Mutating a minibinder against ribonuclease E

The target is ribonuclease E from Gammaproteobacteria: SNAQREVRLPSGGSIVIDPTEALTSIDINSARATKGGDIEETALNTNLEAADEIARQLRLRDLGGLVVIDFIDMTPVRHQREVENRLREAVRVDRARVQIGRISRFGLLEMSRQR

The starting binder, and first template, is: DKEEVKFFKKIAEKILKHVESAKDIKEEEKDYLDLIKKLLSQILSRDSDDNIEELKYAIREAIKNYIKYEKLKAQ

The predicted pose of the binder on its target:
């Protein structure tokens, strides 16, 4: 089936999913207008929403292999851990074996899904 | 920082394995493949994490161009 490349997030951002033979690439876009103007809070909230939706989309599309996620950059290490933990929790219901790495300081995370 | 270079090299090696096996390359695909290979060479030849921002740019551009290459191939 033709799965949508771009999937909207509850607060107005989106994720963009591009499967390839070598890997699946996932990009994350924040909403254009942000409440309060807090860049770090907006990035955290968008990344948390993305973690949930990415987990759902990997299951729905049954995507396997290496997945590289380009999270919105976050400065606090605490926020990076929150997003990592959210992704780990979101994939717990997945029947596939999922391994999740760490977010680099540039927002890139690798994970793998064995179908 | 060494962890980040290792991570980018892992991604680069995965892409390189696929593009090295490419066959029946059309002219419109060749420019993408050449750029991808150039970018991956920069990543894989890195011995240090000096100027990690250049490495981040290189890996992101390699992935973007690899996606474009694969879409052209699928046509």
């Amino acid at each position: 089936s033709n799965a949508q490349r771009e999937v909207r997030l509850p607060s107005g951002g989106s994720i963009v999913i591009d499967p390839t033979e070598a890997l699946t690439s996932i990009d994350i876009n924040s909403a254009r207008a942000t409440k309060g103007g807090d860049i770090e809070e907006t990035a955290l909230n968008t990344n948390l929403e993305a973690a949930d939706e990415i987990a759902r989309q990997l299951r729905l599309r049954d995507l396997g292999g290496l997945v590289v996620i380009d999270f919105i950059d976050m400065t606090p290490v605490r926020h990076q851990r929150e997003v990592e933990n959210r992704l780990r929790e979101a994939v717990r219901v997945d029947r596939a074996r999922v391994q999740i790495g760490r977010i680099s300081r540039f927002g890139l995370l690798e994970m793998s899904r064995q179908r | 920082d060494k962890e980040e270079v290792k991570f980018f090299k892992k991604i680069a090696e995965k892409i390189l394995k696929h593009v090295e096996s490419a066959k029946d390359i059309k002219e419109e695909e060749k420019d993408y493949l050449d750029l991808i290979k150039k970018l991956l060479s920069q990543i894989l030849s890195r011995d240090s994490d000096d100027n990690i921002e250049e490495l981040k740019y290189a890996i992101r551009e390699a992935i973007k161009n690899y996606i474009k290459y694969e879409k052209l191939k699928a046509q």

All structures and binding effects here are computed by a model, not measured.

Q: What does Glu70→Trp, in the binder's third helix, do?

A: The modelled interface deteriorates sharply, and the template stays. Glu70 lies against the target's Thr20 and Glu21 and hydrogen-bonds to the latter's backbone. With tryptophan, the binder cannot be placed reliably, perhaps because the bulky ring does not fit against this loop.

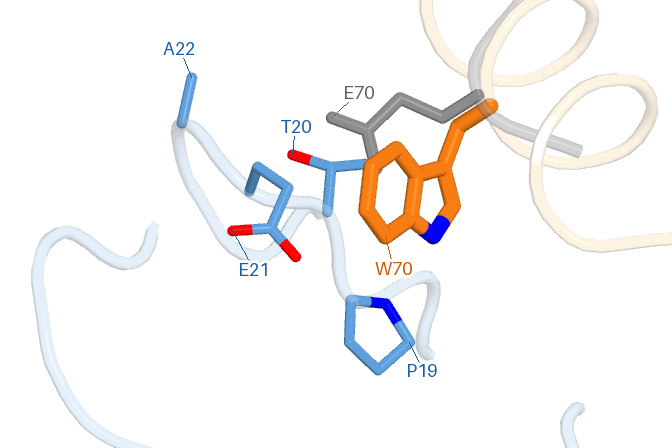
Glu70→Trp overlaid on the template's pose, with the old side chain gray, the new one orange, and target residues including Thr20 and Glu21 blue. In every panel, a dashed line is a polar contact in that particular model; the discussion ignores those that don't recur across predictions.

Q: How does Phe8→Tyr, in the first helix, fare?

A: It brings a large predicted loss and is dropped. Phe8 rests on the target's Leu108, whereas the variant has no dependable pose. The added hydroxyl may be hard to accommodate beside a hydrophobic side chain.

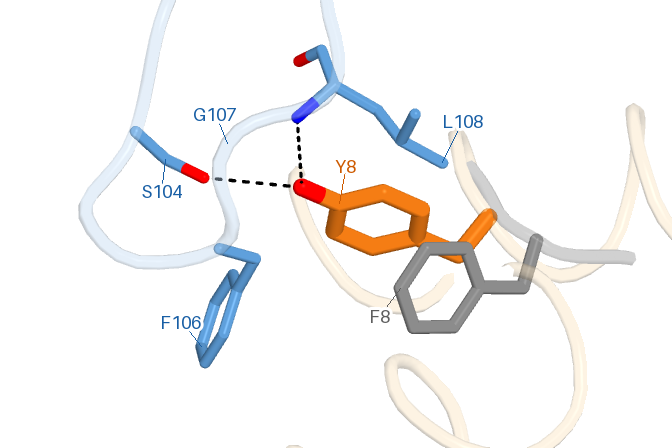
Phe8→Tyr with the target's Phe106 and Leu108.

Q: What follows from Lys56→Gln, in the third helix?

A: The modelled interface improves, and Gln56 enters the template. Lysine's salt bridge to the target's Asp73 is lost, but glutamine keeps the packing and backbone hydrogen bond at target Phe106, adding a hydrogen bond to Ser104 and contact with Leu108. A neutral amide may suit this partly hydrophobic spot better than a charge.

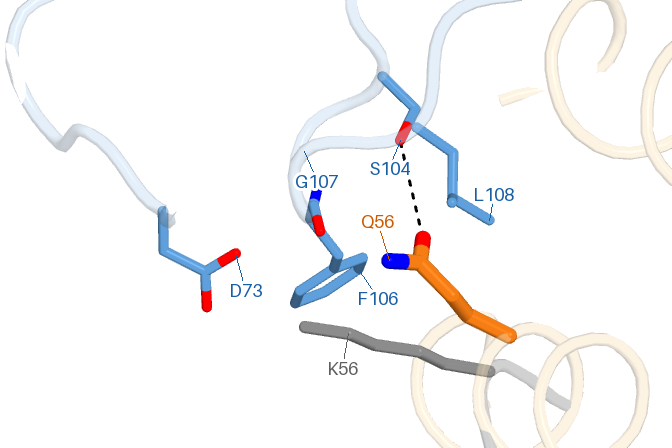
Lys56→Gln with the target's Asp73, Ser104, Phe106 and Leu108.

Q: What happens with Phe8→Val/Lys71→Arg?

A: This step gives a predicted gain, and both mutations are kept. Val8 gives up contact with the target's Leu108 and finds no stable partner. In the third helix, Arg71 retains the salt bridge to target Asp18 and now lies against target Arg5 despite their like charges, as flat guanidinium groups can. Either mutation, or both, could be responsible.

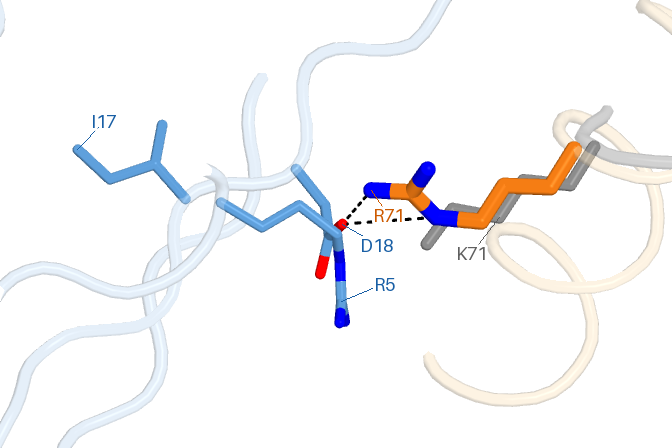
Lys71→Arg with the target's Arg5 and Asp18.

Q: What about Ile11→Glu/Ile63→Leu, in the first and third helices?

A: The predicted loss is large, so neither is kept. Ile11 sits against the target's Val68, while Ile63 only grazes target Ser25 and Val68. The variant's placement is uncertain. Burying a carboxylate against valine is a plausible cause, though Leu63 may contribute.

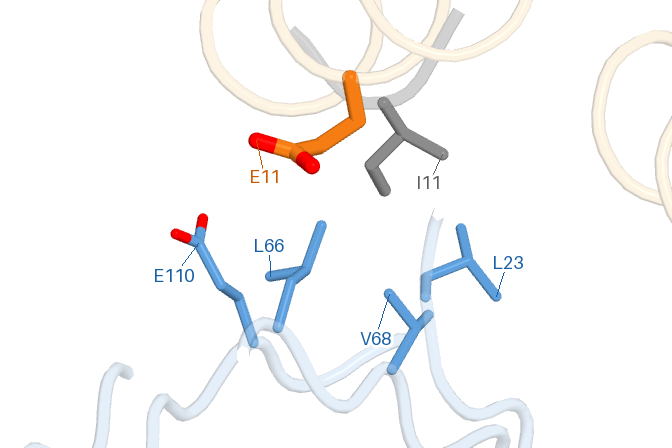
Ile11→Glu overlaid on the template's pose, with the target's Leu23, Leu66 and Val68.

Q: How does Ile63→Leu/Glu70→Lys compare with the template?

A: The modelled interface deteriorates greatly, and the pair is discarded. Leu63 reaches the target's Leu23, and Lys70 swaps the backbone hydrogen bond to target Glu21 for a salt bridge. The binder's Ile52, Ile59 and Tyr66 also gain contacts. The lost hydrogen bond may outweigh all this, but Leu63, shared with the previous step, is also suspect.

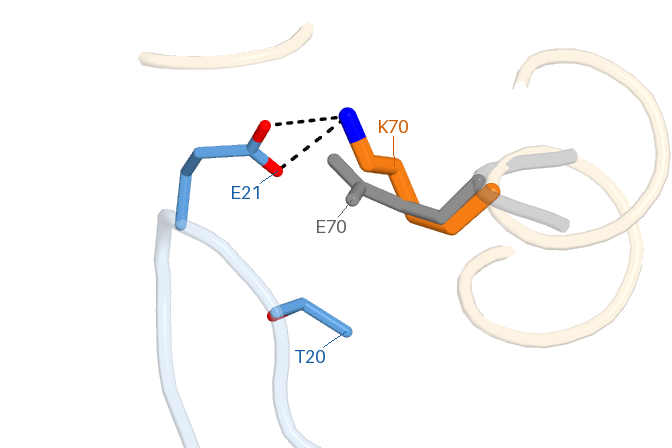
Glu70→Lys with the target's Thr20 and Glu21.

Q: What is the effect of His18→Asp, in the binder's first helix?

A: A predicted gain results, and the template takes the aspartate. Both side chains touch the target's Glu21, so the contacts do not explain the gain, which comes despite putting one acid beside another.

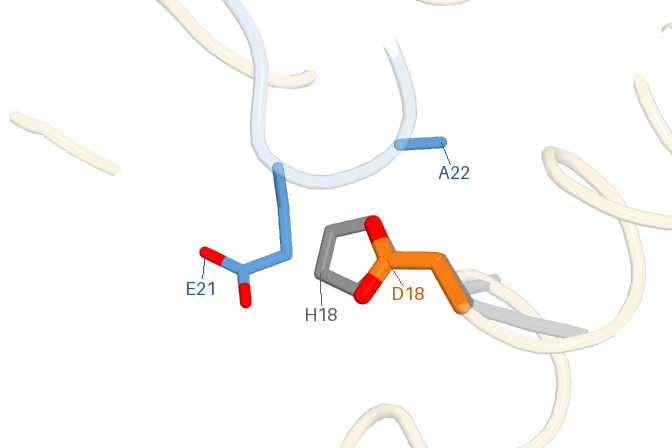
His18→Asp with the target's Glu21 and Ala22.

Q: What comes of Ile67→Asn, in the third helix?

A: The modelled interface deteriorates, so Ile67 stays. Isoleucine lies against the target's Asp18 and Ser25. Asparagine hydrogen-bonds to both, while the binder's Glu4 and Leu55 gain contact with target Phe106. The new bonds may not repay the cost of stripping water from the amide.

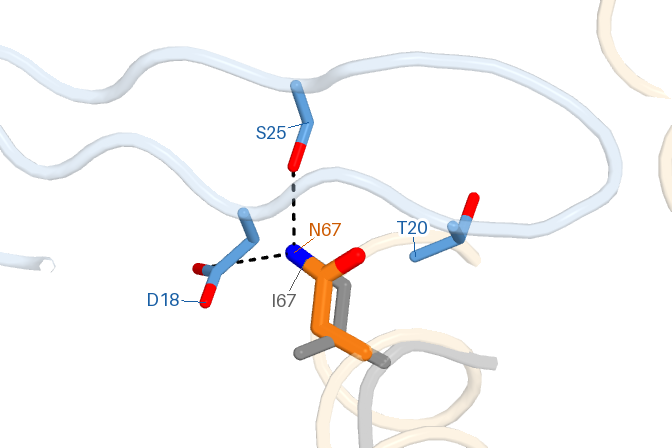
Ile67→Asn with the target's Asp18, Thr20 and Ser25.

Q: How does Glu4→Leu, early in the first helix, turn out?

A: It is a predicted loss and is left behind. Glu4 touches the target's Ser104 and Arg105 and hydrogen-bonds to the Arg105 backbone. Leucine meets target Phe106 instead, and that hydrophobic contact apparently cannot replace the polar anchor.

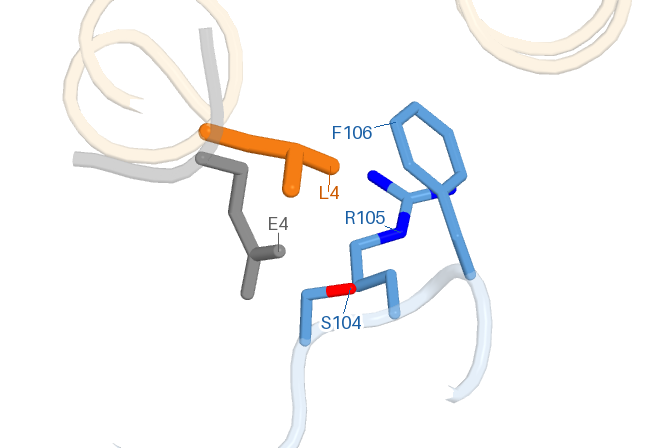
Glu4→Leu with the target's Ser104, Arg105 and Phe106.

Q: What does Glu70→Gln do?

A: The modelled interface holds about level, and Glu70 remains. Glutamine preserves contact with the target's Thr20 and the backbone hydrogen bond to Glu21, which it also leans against. This suggests that the hydrogen bond matters more here than the negative charge.

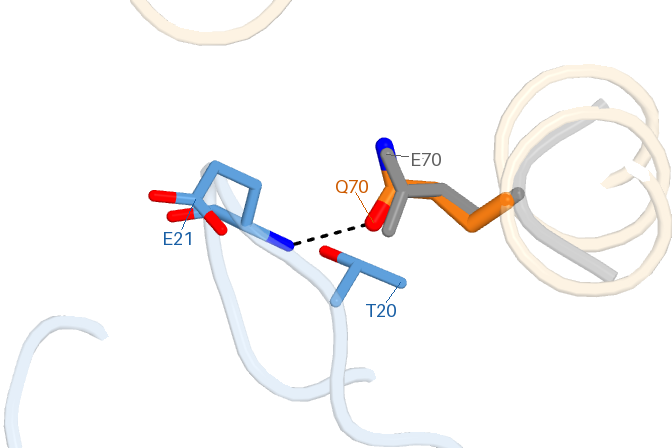
Glu70→Gln with the target's Thr20 and Glu21.

Q: Where does Glu4→Asp/Phe7→Met, both in the first helix, lead?

A: The modelled interface improves, and both join the template. Asp4 keeps the backbone hydrogen bond to the target's Arg105 and forms a salt bridge with it. Met7 covers target Leu108 and Glu110 as phenylalanine does, while the binder's Lys10 loses its packing against Glu110. The shorter acid or the flexible methionine may fit better, but this step cannot separate them.

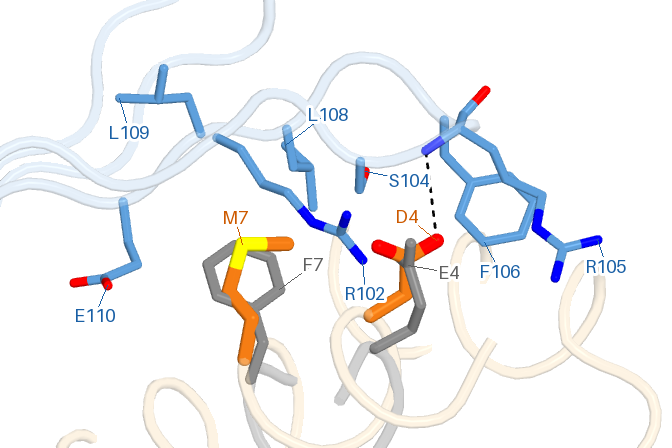
Glu4→Asp/Phe7→Met with the target's Ser104, Arg105, Leu108 and Glu110.

Q: What results from Asp47→Leu/Arg60→Lys?

A: There is little predicted change, and neither is adopted. Loop position 47 has no lasting target contact either way. In the third helix, Lys60 keeps arginine's salt bridge to the target's Asp70 and hydrogen bond to the Phe106 backbone. It loses the bridge to target Asp73 but settles against Phe106 and Leu108, which may compensate.

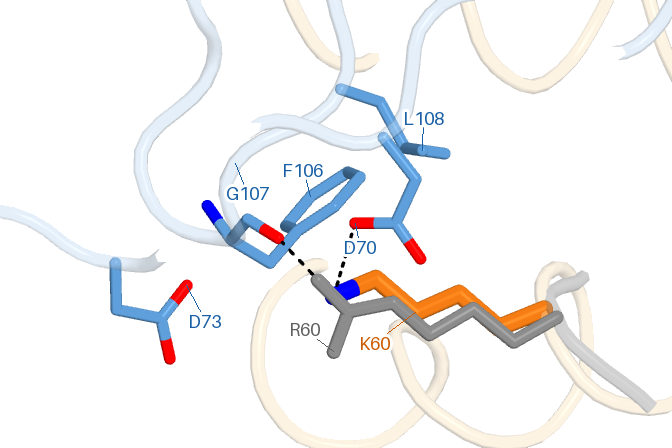
Arg60→Lys with the target's Asp70, Asp73, Phe106 and Leu108.

Q: And Ile52→Val/Arg60→Lys, both in the third helix?

A: The modelled interface is much the same, so the template stands. The smaller Val52 still touches the target's Phe106 but no longer Arg105. Lys60 again trades target Asp73 for Leu108. Both exchanges seem tolerable, at least together.

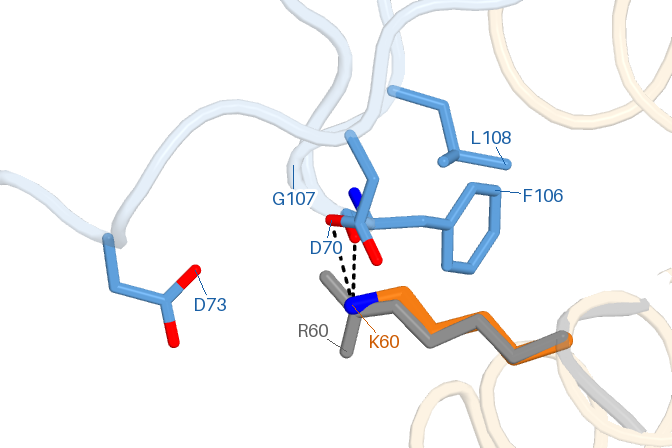
Arg60→Lys beside the target's Asp70, Asp73 and Leu108.

Q: How does Asp50→Gly/Ile67→Val fare?

A: No clear predicted gain or loss appears, and the template is retained. Loop position 50 makes no consistent target contact before or after. Val67 touches the target's Asp18 as isoleucine does, and may be tolerated because, unlike asparagine, it remains nonpolar and β-branched.

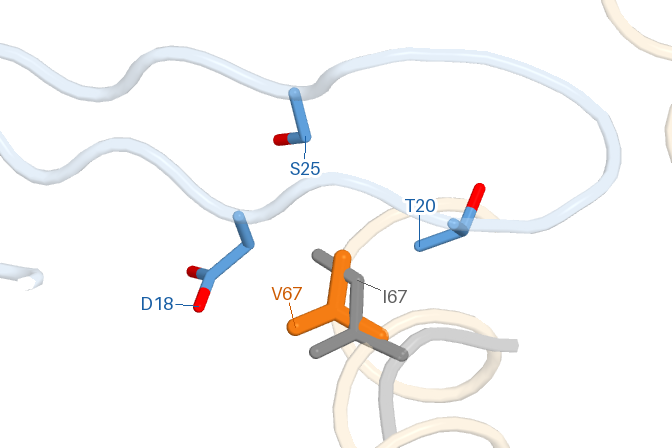
Ile67→Val with the target's Asp18, Thr20 and Ser25.

Q: What happens with Leu35→Lys/Arg60→Lys?

A: The prediction hardly moves, and neither is carried forward. Position 35, in the second helix, has no regular target partner with either side chain. Lys60 repeats its exchange of target Asp73 for Leu108.

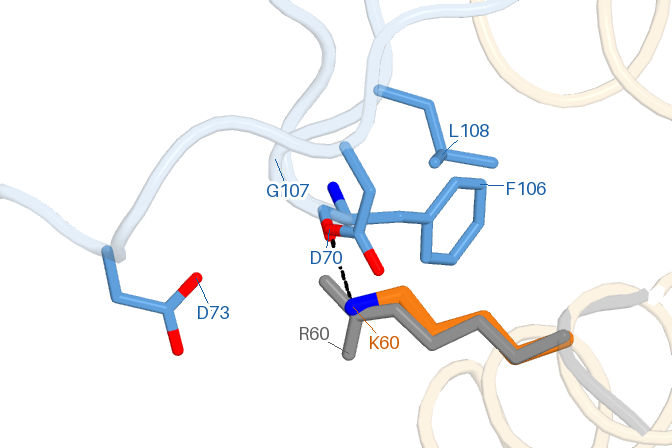
Arg60→Lys among the target's Asp70, Asp73, Phe106 and Leu108.

Q: What does Asp34→Glu, in the second helix, do?

A: It leaves the modelled interface essentially unchanged, and Asp34 stays. Neither acid steadily engages the target, which probably explains why the extra length matters little.

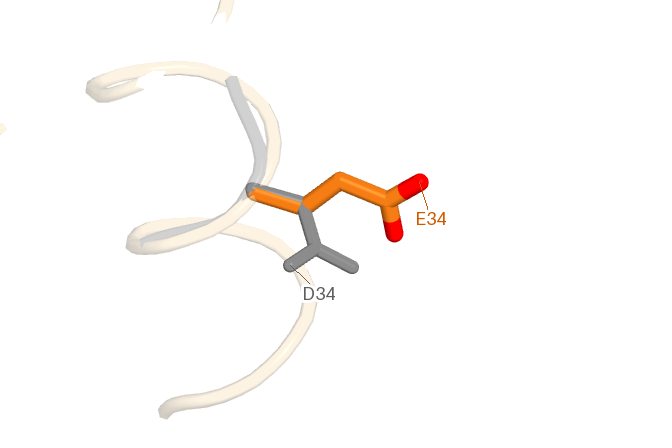
Asp34→Glu, with no target residue near enough to draw.

Q: What is the effect of Arg60→Lys alone?

A: The predicted effect is about neutral, and Arg60 stays. Lysine holds the target's Asp70 and the Phe106 backbone, giving up Asp73 for Leu108. As in the other Lys60 variants, the binder's Lys10 and Ile67 gain packing against target Glu110 and Ser25, respectively. The Asp73 bridge thus appears replaceable.

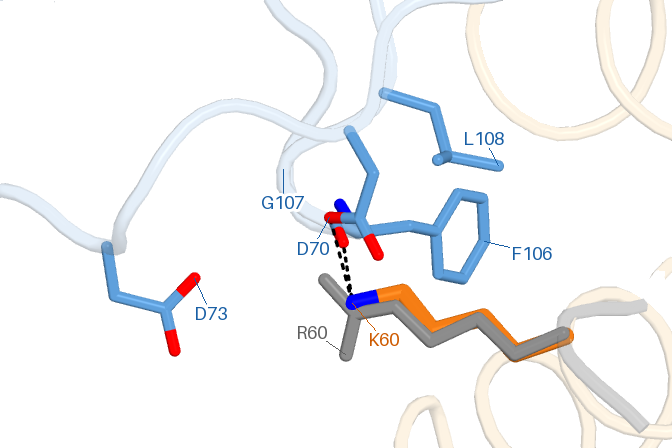
Arg60→Lys near the target's Asp70, Asp73, Phe106 and Leu108.

The best design overall carries Glu4→Asp/Phe7→Met/Phe8→Val/His18→Asp/Lys56→Gln/Lys71→Arg, with a confidently modelled interface and a large predicted gain over the start: DKEDVKMVKKIAEKILKDVESAKDIKEEEKDYLDLIKKLLSQILSRDSDDNIEELQYAIREAIKNYIKYERLKAQ

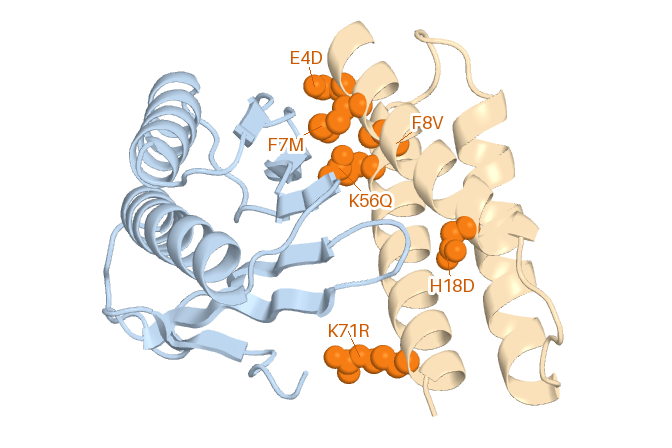
The final complex, with the target pale blue, the binder pale orange, and side chains that differ from the start as orange spheres.

The predictions favor a binder that grips this target with its first and third helices, pairing hydrophobic packing with hydrogen bonds to loop backbones. In the first helix, they favor an acid at position 4 for the target's Arg105, and nonpolar side chains at 7, 11 and 15 for its Leu108, Val68 and Leu23. Valine is accepted at binder position 8, and aspartate is preferred to histidine at 18.

In the third helix, they favor isoleucine or valine at 52 and glutamine at 56 around the target's Phe106, with arginine or lysine at 60 for its Asp70. Binder Tyr66, never varied, bonds to the target's Ala22 backbone, and glutamate or glutamine at 70 bonds to its Glu21 backbone. Isoleucine or valine at 67 and a positive side chain at 71 meet the target's Asp18.

The predictions disfavor leucine at binder position 4, tyrosine at 8, asparagine at 67 and tryptophan at 70. Glutamate at 11, leucine at 63 and lysine at 70 also warrant caution, although their large predicted losses come only from paired mutations.